Designing a minibinder for a STAS/SEC14 domain protein

The target was a STAS/SEC14 domain-containing protein from Hymenobacter.

Target sequence: MSTPTSALLLHNMAGQVIADPAGFLRLNWSTHARTFGETCAMFTTAAAALQRYGWERILVNQLSMRPFTPQEQQWISTVWLPYAVKESHYRFGAVVVASNLLTRLATSYITTSTPELPLRYRSFDREETAISWLLMQSS

Starting binder sequence: KKLNYDDLEAEVAKIKDPQEKAFFKKHIDTIKAGEGGLALKLQYIKNLIVEAKAFLADGSISAAQREEGEHMLKILQIFDEILEAEAQ

Co-folded model of the target and the binder:
């Protein structure tokens, strides 16, 4: 008997976008330096996949991630998040937080800049608790 | 004597890590340029303070991480004080 397996949708220097058979996307950020275009590809792939599968949930792993740059923060908050919420029906984000404070602060800028969006976002120290929370959420 | 942007910039100048320094300098520049509303800026700084305090509450961080985090928290608290005064 085969088990359902995750599907790799993108792999670049910024990280991976993975479709989890439990019905959410995984955005696993790498420790490597990345370009703005590679960051955008992670997010545009995620939005397209949410729409394609009819999903509402993203698990974001930032444990080893380099902080979002100011350019990335601006684009995510003003372009990608409004699009993903309105066009891809993104509703629930769980973040496994980085081990360093600067990365946490850079991420917090993004979520604070979008208070009107119907997005429920929550940070976690551990992936297991993040997944449990994410799967309990419903529209 | 009330805290001002010179006090804030002096603390930021003490930062050794270039990425940390650039992060805070960008936020100083953004606020001084008058971008966005004051209420949103104040909410943003208060959220960062909450995040920094949560980080510092973790007993497993290294002494170096604690020292760095305490300095970042100090900088954020100076930001908060300046913005609170401007809101009056």
């Amino acid at each position: 008997m085969s088990t359902p397996t995750s599907a790799l949708l993108l792999h670049n220097m910024a990280g991976q976008v993975i479709a989890d058979p439990a019905g959410f996307l995984r955005l696993n950020w790498s420790t490597h330096a990345r370009t703005f275009g590679e960051t955008c590809a992670m997010f545009t792939t995620a939005a397209a996949a949410l729409q394609r599968y009819g999903w509402e949930r993203i698990l974001v792993n930032q444990l080893s991630m380099r902080p979002f740059t100011p350019q990335e923060q601006q684009w995510i908050s003003t372009v990608w998040l409004p699009y993903a919420v309105k066009e891809s029906h993104y509703r629930f984000g769980a973040v496994v937080v980085a081990s360093n404070l600067l990365t946490r602060l850079a991420t917090s800028y993004i979520t604070t800049s979008t208070p009107e969006l119907p997005l429920r976002y929550r940070s976690f120290d551990r992936e297991e608790t993040a997944i449990s929370w994410l799967l309990m959420q419903s529209s | 004597k009330k805290l001002n942007y010179d006090d804030l910039e002096a603390e930021v100048a003490k930062i050794k890590d270039p990425q940390e320094k650039a992060f805070f300098k960008k936020h100083i520049d953004t606020i001084k340029a008058g971008e966005g509303g004051l209420a949103l800026k104040l909410q943003y700084i208060k959220n960062l303070i909450v995040e920094a305090k949560a980080f510092l509450a973790d007993g497993s961080i290294s002494a170096a991480q604690r020292e760095e985090g305490e300095h970042m928290l100090k900088i954020l608290q100076i930001f908060d004080e300046i913005l609170e005064a401007e809101a009056q």

All structures and outcomes described here were predicted by computation, and none was measured in an experiment.

Round 1 introduced p.Lys26Phe into the starting binder, and predicted affinity rose sharply. Both the old lysine and the new phenylalanine, on the binder's second helix, rested against target Pro70, and the neighbouring binder residue His27 gained a hydrogen bond to target Gln73. A flat aromatic ring probably covered the proline better than a flexible, charged chain had. This design became the parent, the basis for further mutation.

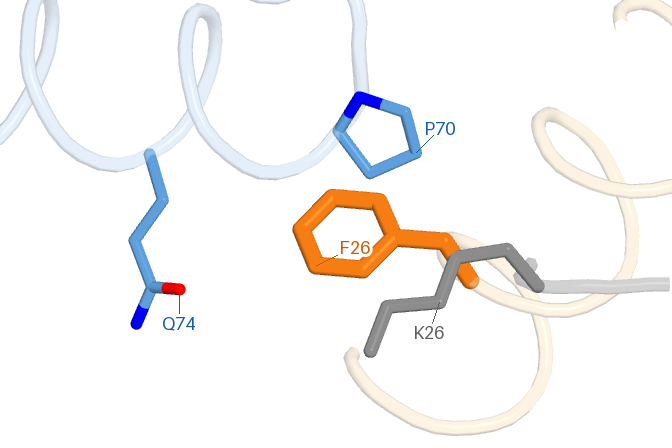
The p.Lys26Phe site, with the old side chain in gray, the new one in orange, and target Pro70 and Gln74 in blue. Throughout, dashed lines are the polar contacts of just the one model drawn; some don't hold up in repeat predictions, and the text doesn't count them.

Round 2 tried p.Ala54Glu, which left predicted affinity about where it was. Neither alanine nor glutamate at this position on the third helix kept up any contact with the target, so the added charge presumably had little to act on. The parent was kept.

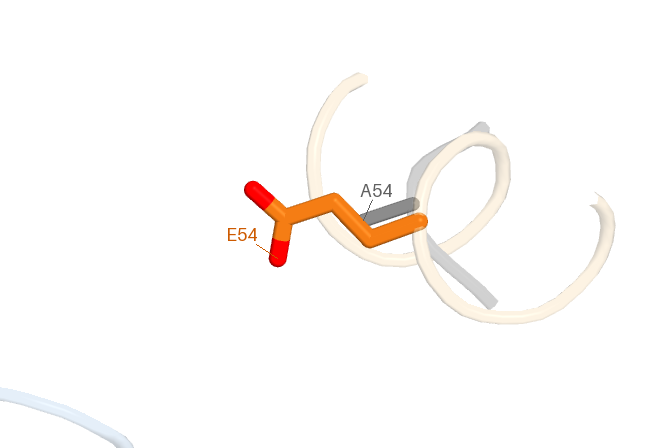
The p.Ala54Glu site, with no target residue near enough to be drawn.

In round 3, p.Phe23Ala/p.Phe55Tyr gave a far poorer predicted binder and was discarded. Binder Phe23, on the second helix, had lain against target Gln73, Leu102, Leu105 and Ala106, whereas alanine held none of them. On the third helix, Tyr55 kept the phenylalanine's contacts with target Asn100, Leu101 and Arg104 and added Ser99. Binder Phe24 picked up the target's Leu102 and Leu105, apparently an inadequate replacement. Removing a ring from this largely nonpolar patch was the likelier cause, although the two mutations were not separated.

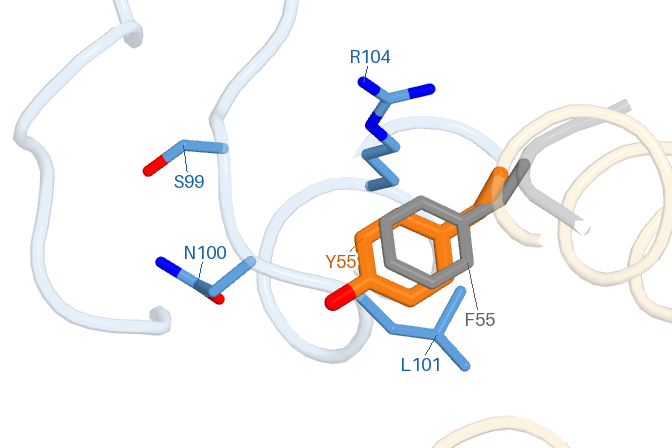
The p.Phe55Tyr mutation beside target Ser99, Asn100, Leu101 and Arg104.

Round 4 combined p.His27Ile/p.Phe55Val, and predicted affinity fell steeply. Binder Ile27 still touched target Tyr109 but could not form the histidine's hydrogen bond to target Gln73. The smaller Val55 reached target Leu101 and Arg104 but no longer Asn100, and binder Gln65 lost its hydrogen bond to the backbone of target Ser99. Either mutation could have done the damage, and neither was kept.

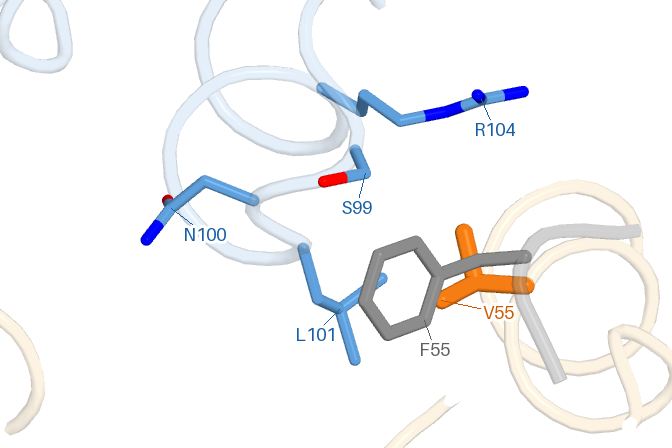
A view of p.Phe55Val with target Ser99, Asn100, Leu101 and Arg104.

With p.Phe23Leu/p.Tyr44Phe, round 5 produced a much poorer predicted binder. In the parent, Phe23 covered the patch around target Leu102 and Leu105, and Tyr44 on the third helix leaned on target Tyr109. The variant could not be placed reliably on the target, so its contacts were unknown. Together with round 3, this suggested that position 23 needed the breadth of a ring, though a role for the lost Tyr44 hydroxyl could not be excluded. The parent stood.

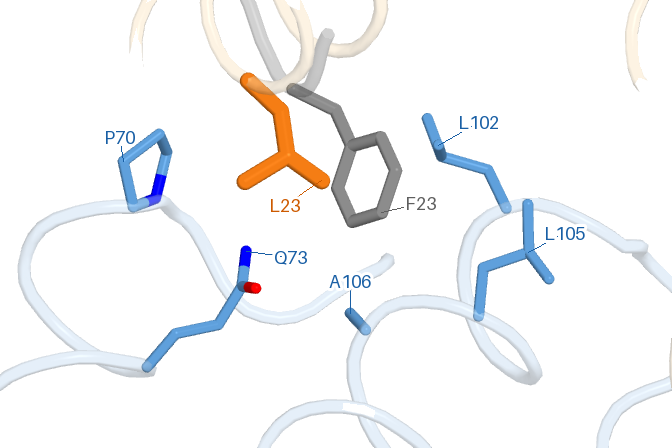
The p.Phe23Leu mutation overlaid on the parent's pose, with target Pro70, Gln73, Leu102, Leu105 and Ala106.

Round 6 tested p.Asp17Tyr/p.His27Ile, and predicted affinity was essentially unchanged. Asp17, in a binder loop, had only grazed target Leu102, and tyrosine found no lasting partner. Ile27 again gave up the hydrogen bond to target Gln73 while staying on Tyr109, a target ring that gained binder Ile31 and Leu48 as neighbours and lost Tyr44. The pair was not adopted, but the tolerance of Ile27 here pointed toward Val55 as the likelier problem in round 4.

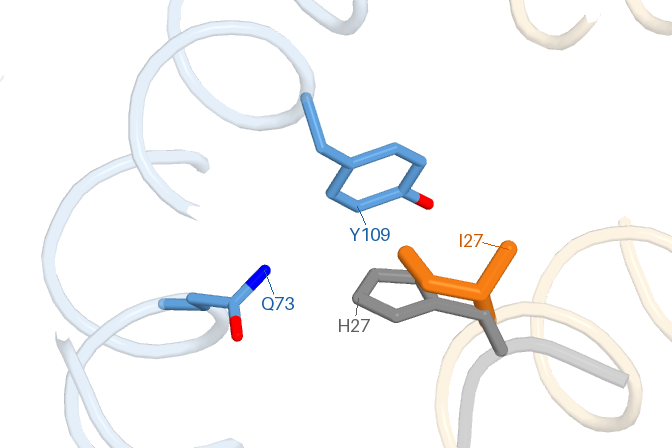
The p.His27Ile mutation next to target Gln73 and Tyr109.

Round 7 brought p.Glu20Gln/p.Gly36Lys, and the result was a better predicted binder. Position 20, on the second helix, brushed target Leu102 both before and after losing its charge. In a binder loop, Lys36 just reached target Tyr109 and Ser113, where glycine had made no steady contact. Binder Leu48 also gained target Tyr109, and binder Leu76 gained target Leu105. Removing a charge near a leucine or tightening the surrounding packing may have helped, but neither mutation could be credited alone. Both passed into the new parent.

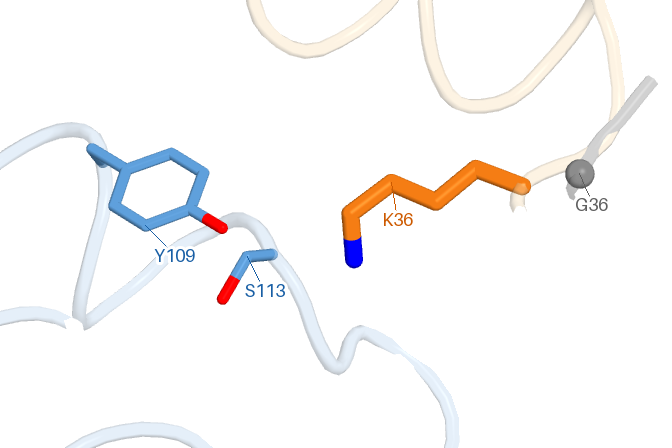
The p.Gly36Lys mutation with target Tyr109 and Ser113.

In round 8, p.Ala52Glu made predicted affinity fall a long way. Ala52, on the binder's third helix, had sat directly against target Leu101, and the variant had no dependable bound arrangement. Glutamate probably brought both excess bulk and a charge that was costly to bury against leucine. The same substitution had been harmless at position 54, which did not touch the target. Alanine stayed.

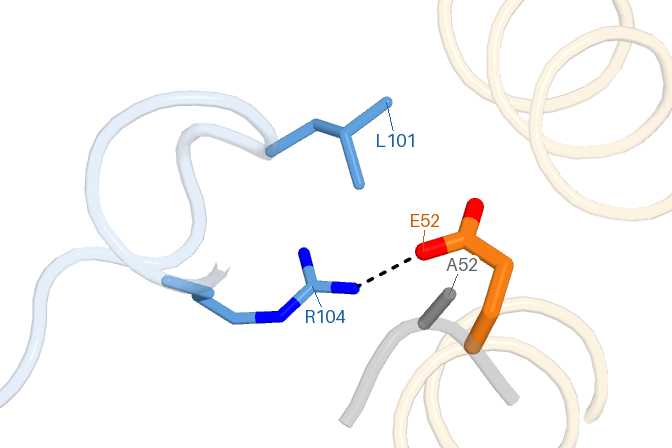
The p.Ala52Glu site alongside target Leu101 and Arg104.

Round 9 paired p.Leu48Tyr/p.Gln65Arg and yielded a far poorer predicted binder, which was set aside. Tyr48, on the third helix, met the same target residues as leucine had: Leu105, Ser108 and Tyr109. Arg65, on the fourth helix, preserved the hydrogen bond to the backbone of target Ser99 and also touched Asn100. Elsewhere, binder Tyr44 gained target Thr112 and Ser113, but binder Phe23, Phe26 and Leu40 lost target Gln73, Gln74 and Pro115, respectively. A rigid ring at position 48 may have shifted the fit, although the arginine could also have contributed.

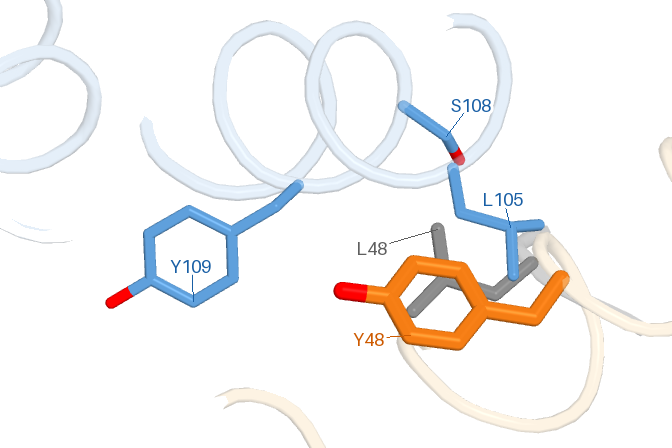
A view of p.Leu48Tyr with target Leu105, Ser108 and Tyr109.

After p.Gln19Lys/p.Leu48Lys in round 10, predicted affinity fell heavily. The parent's Gln19, on the second helix, only skimmed target Pro67 and Leu102, while its Leu48 was seated on target Leu105, Ser108 and Tyr109. No trustworthy placement emerged for the variant. A charge in the leucine's largely nonpolar surroundings was the more plausible cause, and the parent was retained.

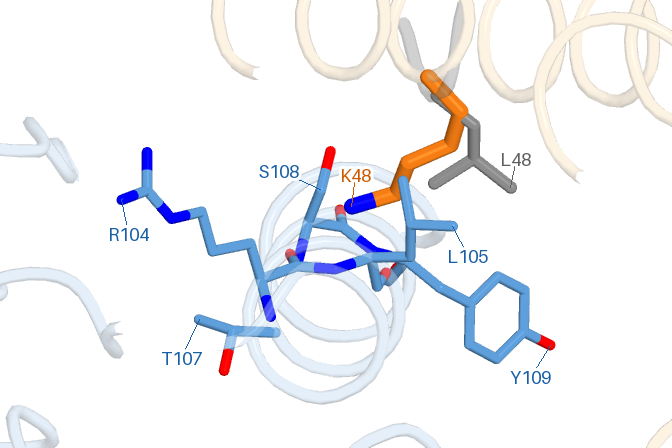
The p.Leu48Lys mutation superimposed on the parent's pose, near target Arg104, Leu105, Thr107, Ser108 and Tyr109.

Round 11 made p.Phe26Glu/p.Gly59Pro, a much poorer predicted binder that went no further. In this parent, Phe26 spanned target Pro70, Gln73, Gln74 and Tyr109, but glutamate held only Pro70. Binder loop position 59 had no steady target contact as either glycine or proline. A new salt bridge between binder Glu51 and target Arg104 did not rescue the design. Loss of the ring fitted the lesson of round 1, though proline might also have strained the loop.

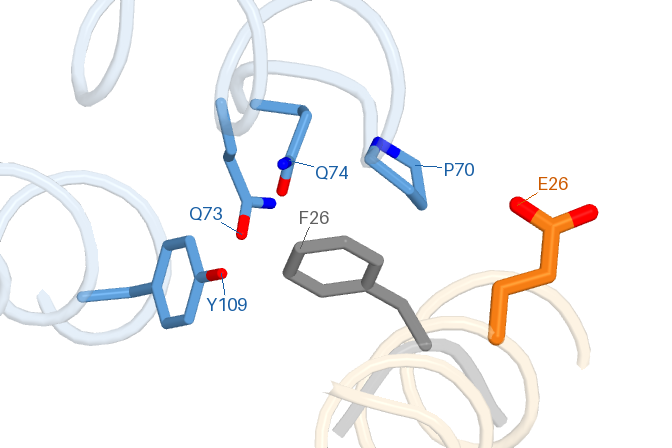
The p.Phe26Glu mutation among target Pro70, Gln73, Gln74 and Tyr109.

The mutations of round 12, p.Gln19Leu/p.Phe55Glu, caused a large fall in predicted affinity. Binder Gln19 had made only glancing contact with target Pro67 and Leu102, whereas Phe55 had covered target Asn100, Leu101 and Arg104. The variant's position on the target was uncertain. Glutamate might in principle pair with that arginine, but it would be a poor cover for the leucine, which probably mattered more. Both mutations were dropped.

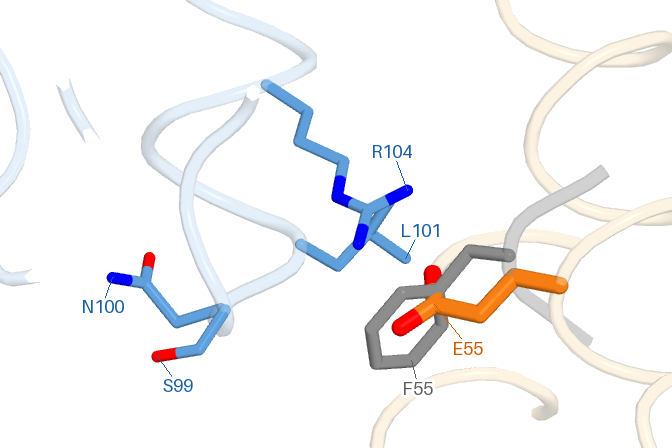
The p.Phe55Glu mutation laid over the parent's pose, with target Ser99, Asn100, Leu101 and Arg104.

Round 13 tried p.Phe26Ser/p.Glu51Ala, and this too was a far poorer predicted binder. It removed both the ring that lay across target Pro70 and its neighbours and the third-helix glutamate that rested on target Arg104 and Leu105. No reliable complex was available to show new contacts. Serine was presumably too small to stand in for phenylalanine, but the share due to Ala51 remained unknown. The parent carried on unchanged.

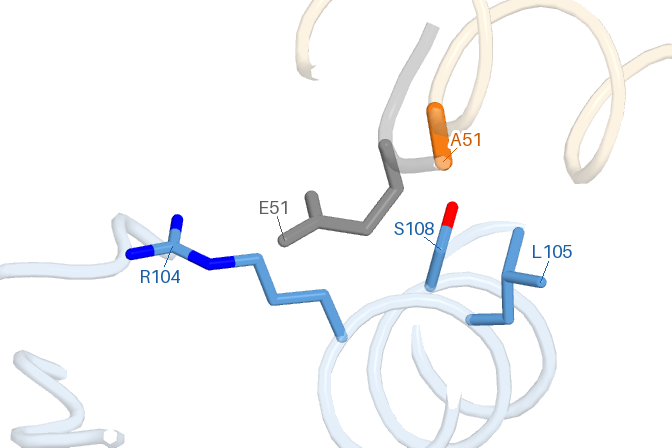
The p.Glu51Ala site with target Arg104, Leu105 and Ser108.

In round 14, p.Gln19Glu made no appreciable difference to predicted affinity and was not retained. Glutamate, like glutamine, only brushed target Pro67 and Leu102. This tolerance supported, without proving, the view that binder positions 48 and 55 lay behind the losses in rounds 10 and 12.

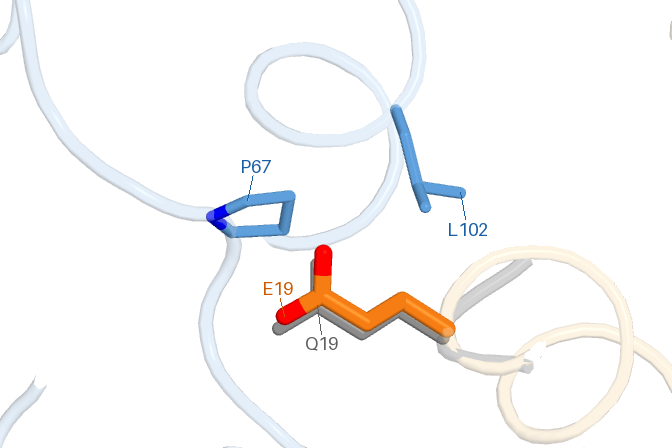
The p.Gln19Glu mutation near target Pro67 and Leu102.

Round 15 introduced p.Lys41Tyr, and predicted affinity fell. Lys41, on the binder's third helix, had no stable contact with the target, and tyrosine just reached target Tyr109. Binder Tyr44 gained target Thr112, but binder Phe26, Leu48 and Leu76 lost target Gln74, Tyr109 and Leu105, respectively. The new ring seemed to disturb established packing for little return, so lysine was kept.

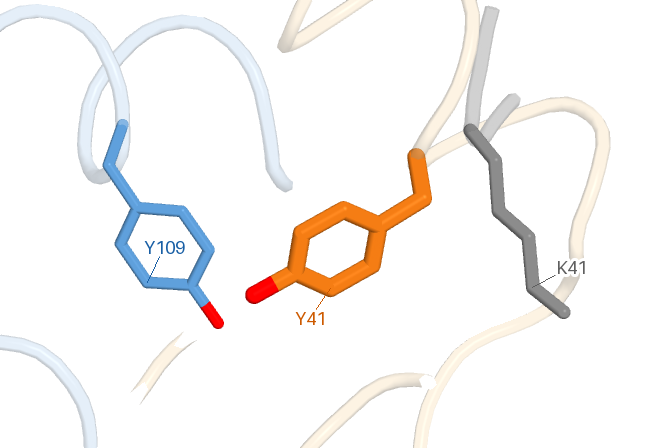
A view of p.Lys41Tyr with target Tyr109.

With p.Phe26Trp, round 16 gave a poorer predicted binder. Tryptophan touched target Pro70, Gln73, Gln74 and Tyr109 just as phenylalanine had, and binder Gln19 settled more firmly on target Pro67, so the contacts did not explain the loss. The larger ring may simply have fitted less comfortably. Phenylalanine remained in the parent.

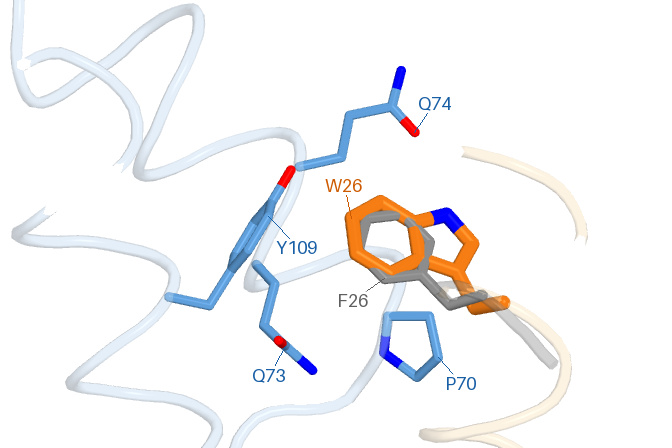
The p.Phe26Trp mutation beside target Pro70, Gln73, Gln74 and Tyr109.

Round 17 combined p.Tyr44Ile/p.Leu48Met, and predicted affinity rose. Where binder Tyr44 had touched only target Tyr109, isoleucine also reached Thr112 and Ser113. One helical turn away, Met48 kept target Leu105 and Tyr109 but released Ser108. Binder Gln43 gained target Thr112, while binder Glu51 lost target Arg104 and Leu105, and Phe55 also left that arginine. A compact branched side chain and a flexible nonpolar one may together have let the third helix settle better against the target helix. Their separate effects were unknown, and both entered the new parent.

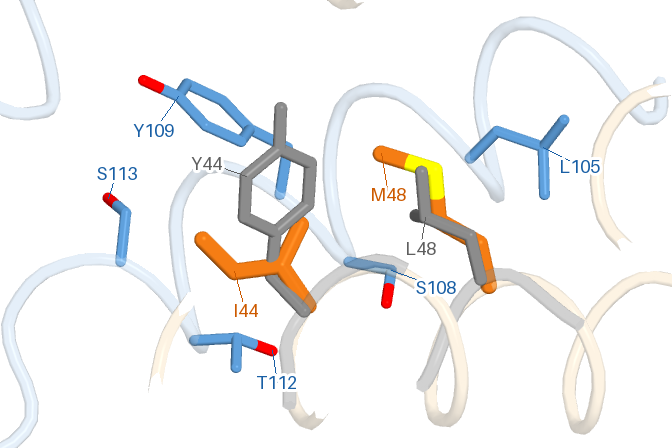
The p.Tyr44Ile/p.Leu48Met pair with target Leu105, Ser108, Tyr109, Thr112 and Ser113.

Round 18 tested p.Leu40Asn, and predicted affinity held about level. On the binder's third helix, asparagine kept the leucine's contact with target Pro115 and added a hydrogen bond to the backbone of target Thr112. Binder Lys36 gained one to the backbone of target Ser113, but binder Asn47 traded its hydrogen bond to Thr112 for simple contact. New hydrogen bonds often just replace bonds to water, which may explain the even result. The mutation was not carried forward.

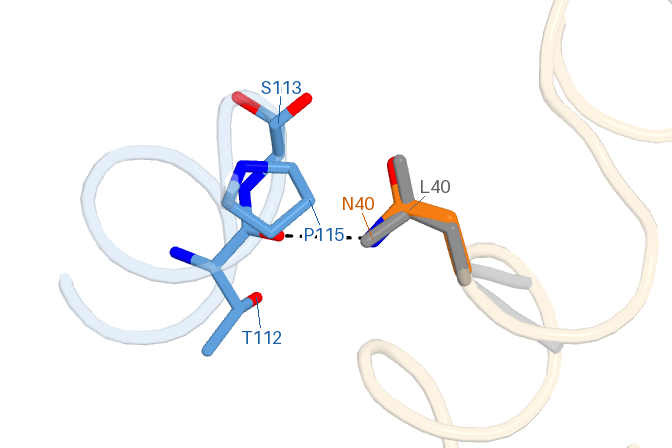
The p.Leu40Asn site next to target Thr112, Ser113 and Pro115.

In round 19, p.Gln65Tyr gave a predicted binder on a par with the parent, which was kept. By then binder Gln65 only grazed target Ser99, and tyrosine lay against target Asn100 instead. This peripheral contact apparently added little.

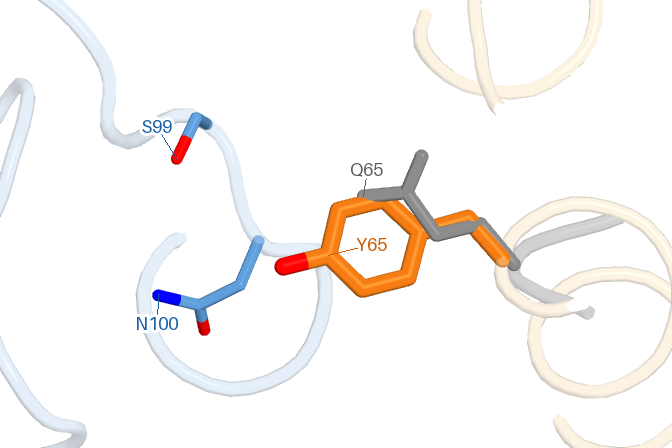
The p.Gln65Tyr mutation with target Ser99 and Asn100.

The best design overall came from round 17. It carried p.Glu20Gln/p.Lys26Phe/p.Gly36Lys/p.Tyr44Ile/p.Leu48Met and was a far better predicted binder than the starting design, with a confidently modelled interface.

Final binder sequence: KKLNYDDLEAEVAKIKDPQQKAFFKFHIDTIKAGEKGLALKLQIIKNMIVEAKAFLADGSISAAQREEGEHMLKILQIFDEILEAEAQ

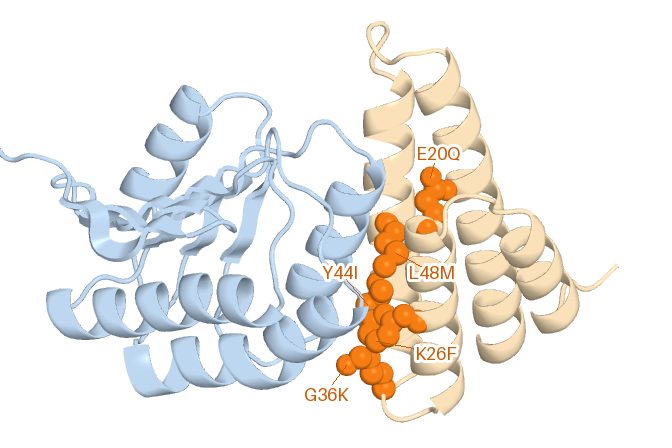
The whole final complex, with the target in pale blue, the binder in pale orange, and side chains that differ from the start as orange spheres.

Taken together, the predictions favored a binder that covered target Pro70 and the helical surface formed by target Leu101, Leu102, Leu105 and Tyr109 with well-fitted nonpolar side chains. The clearest preference was for phenylalanine at binder position 26, where it outperformed both lysine and tryptophan in single mutations. Phenylalanine also appeared to be preferred at position 23, over target Leu102 and Leu105, and at position 55, over target Asn100 and Leu101, although that evidence came from paired mutations.

Along the binder's third helix, the predictions favored isoleucine at 44 together with methionine at 48, and a small alanine at 52 against target Leu101. Binder Met72 and Leu76 completed the nonpolar face, and Gln20 and Lys36 helped as a pair at its edges. Binder His27 and Asn47 supplied hydrogen bonds to target Gln73 and Thr112, but each bond was lost in a variant with little change in predicted affinity.

The changes to avoid, judging by the predictions, were charges at binder positions 26 and 52 and probably at 48 and 55, smaller replacements for the interface phenylalanines, and added aromatic bulk at 26, at 41 and possibly at 48. Single mutations at positions 19, 40, 54 and 65 made little difference, even when they added a contact.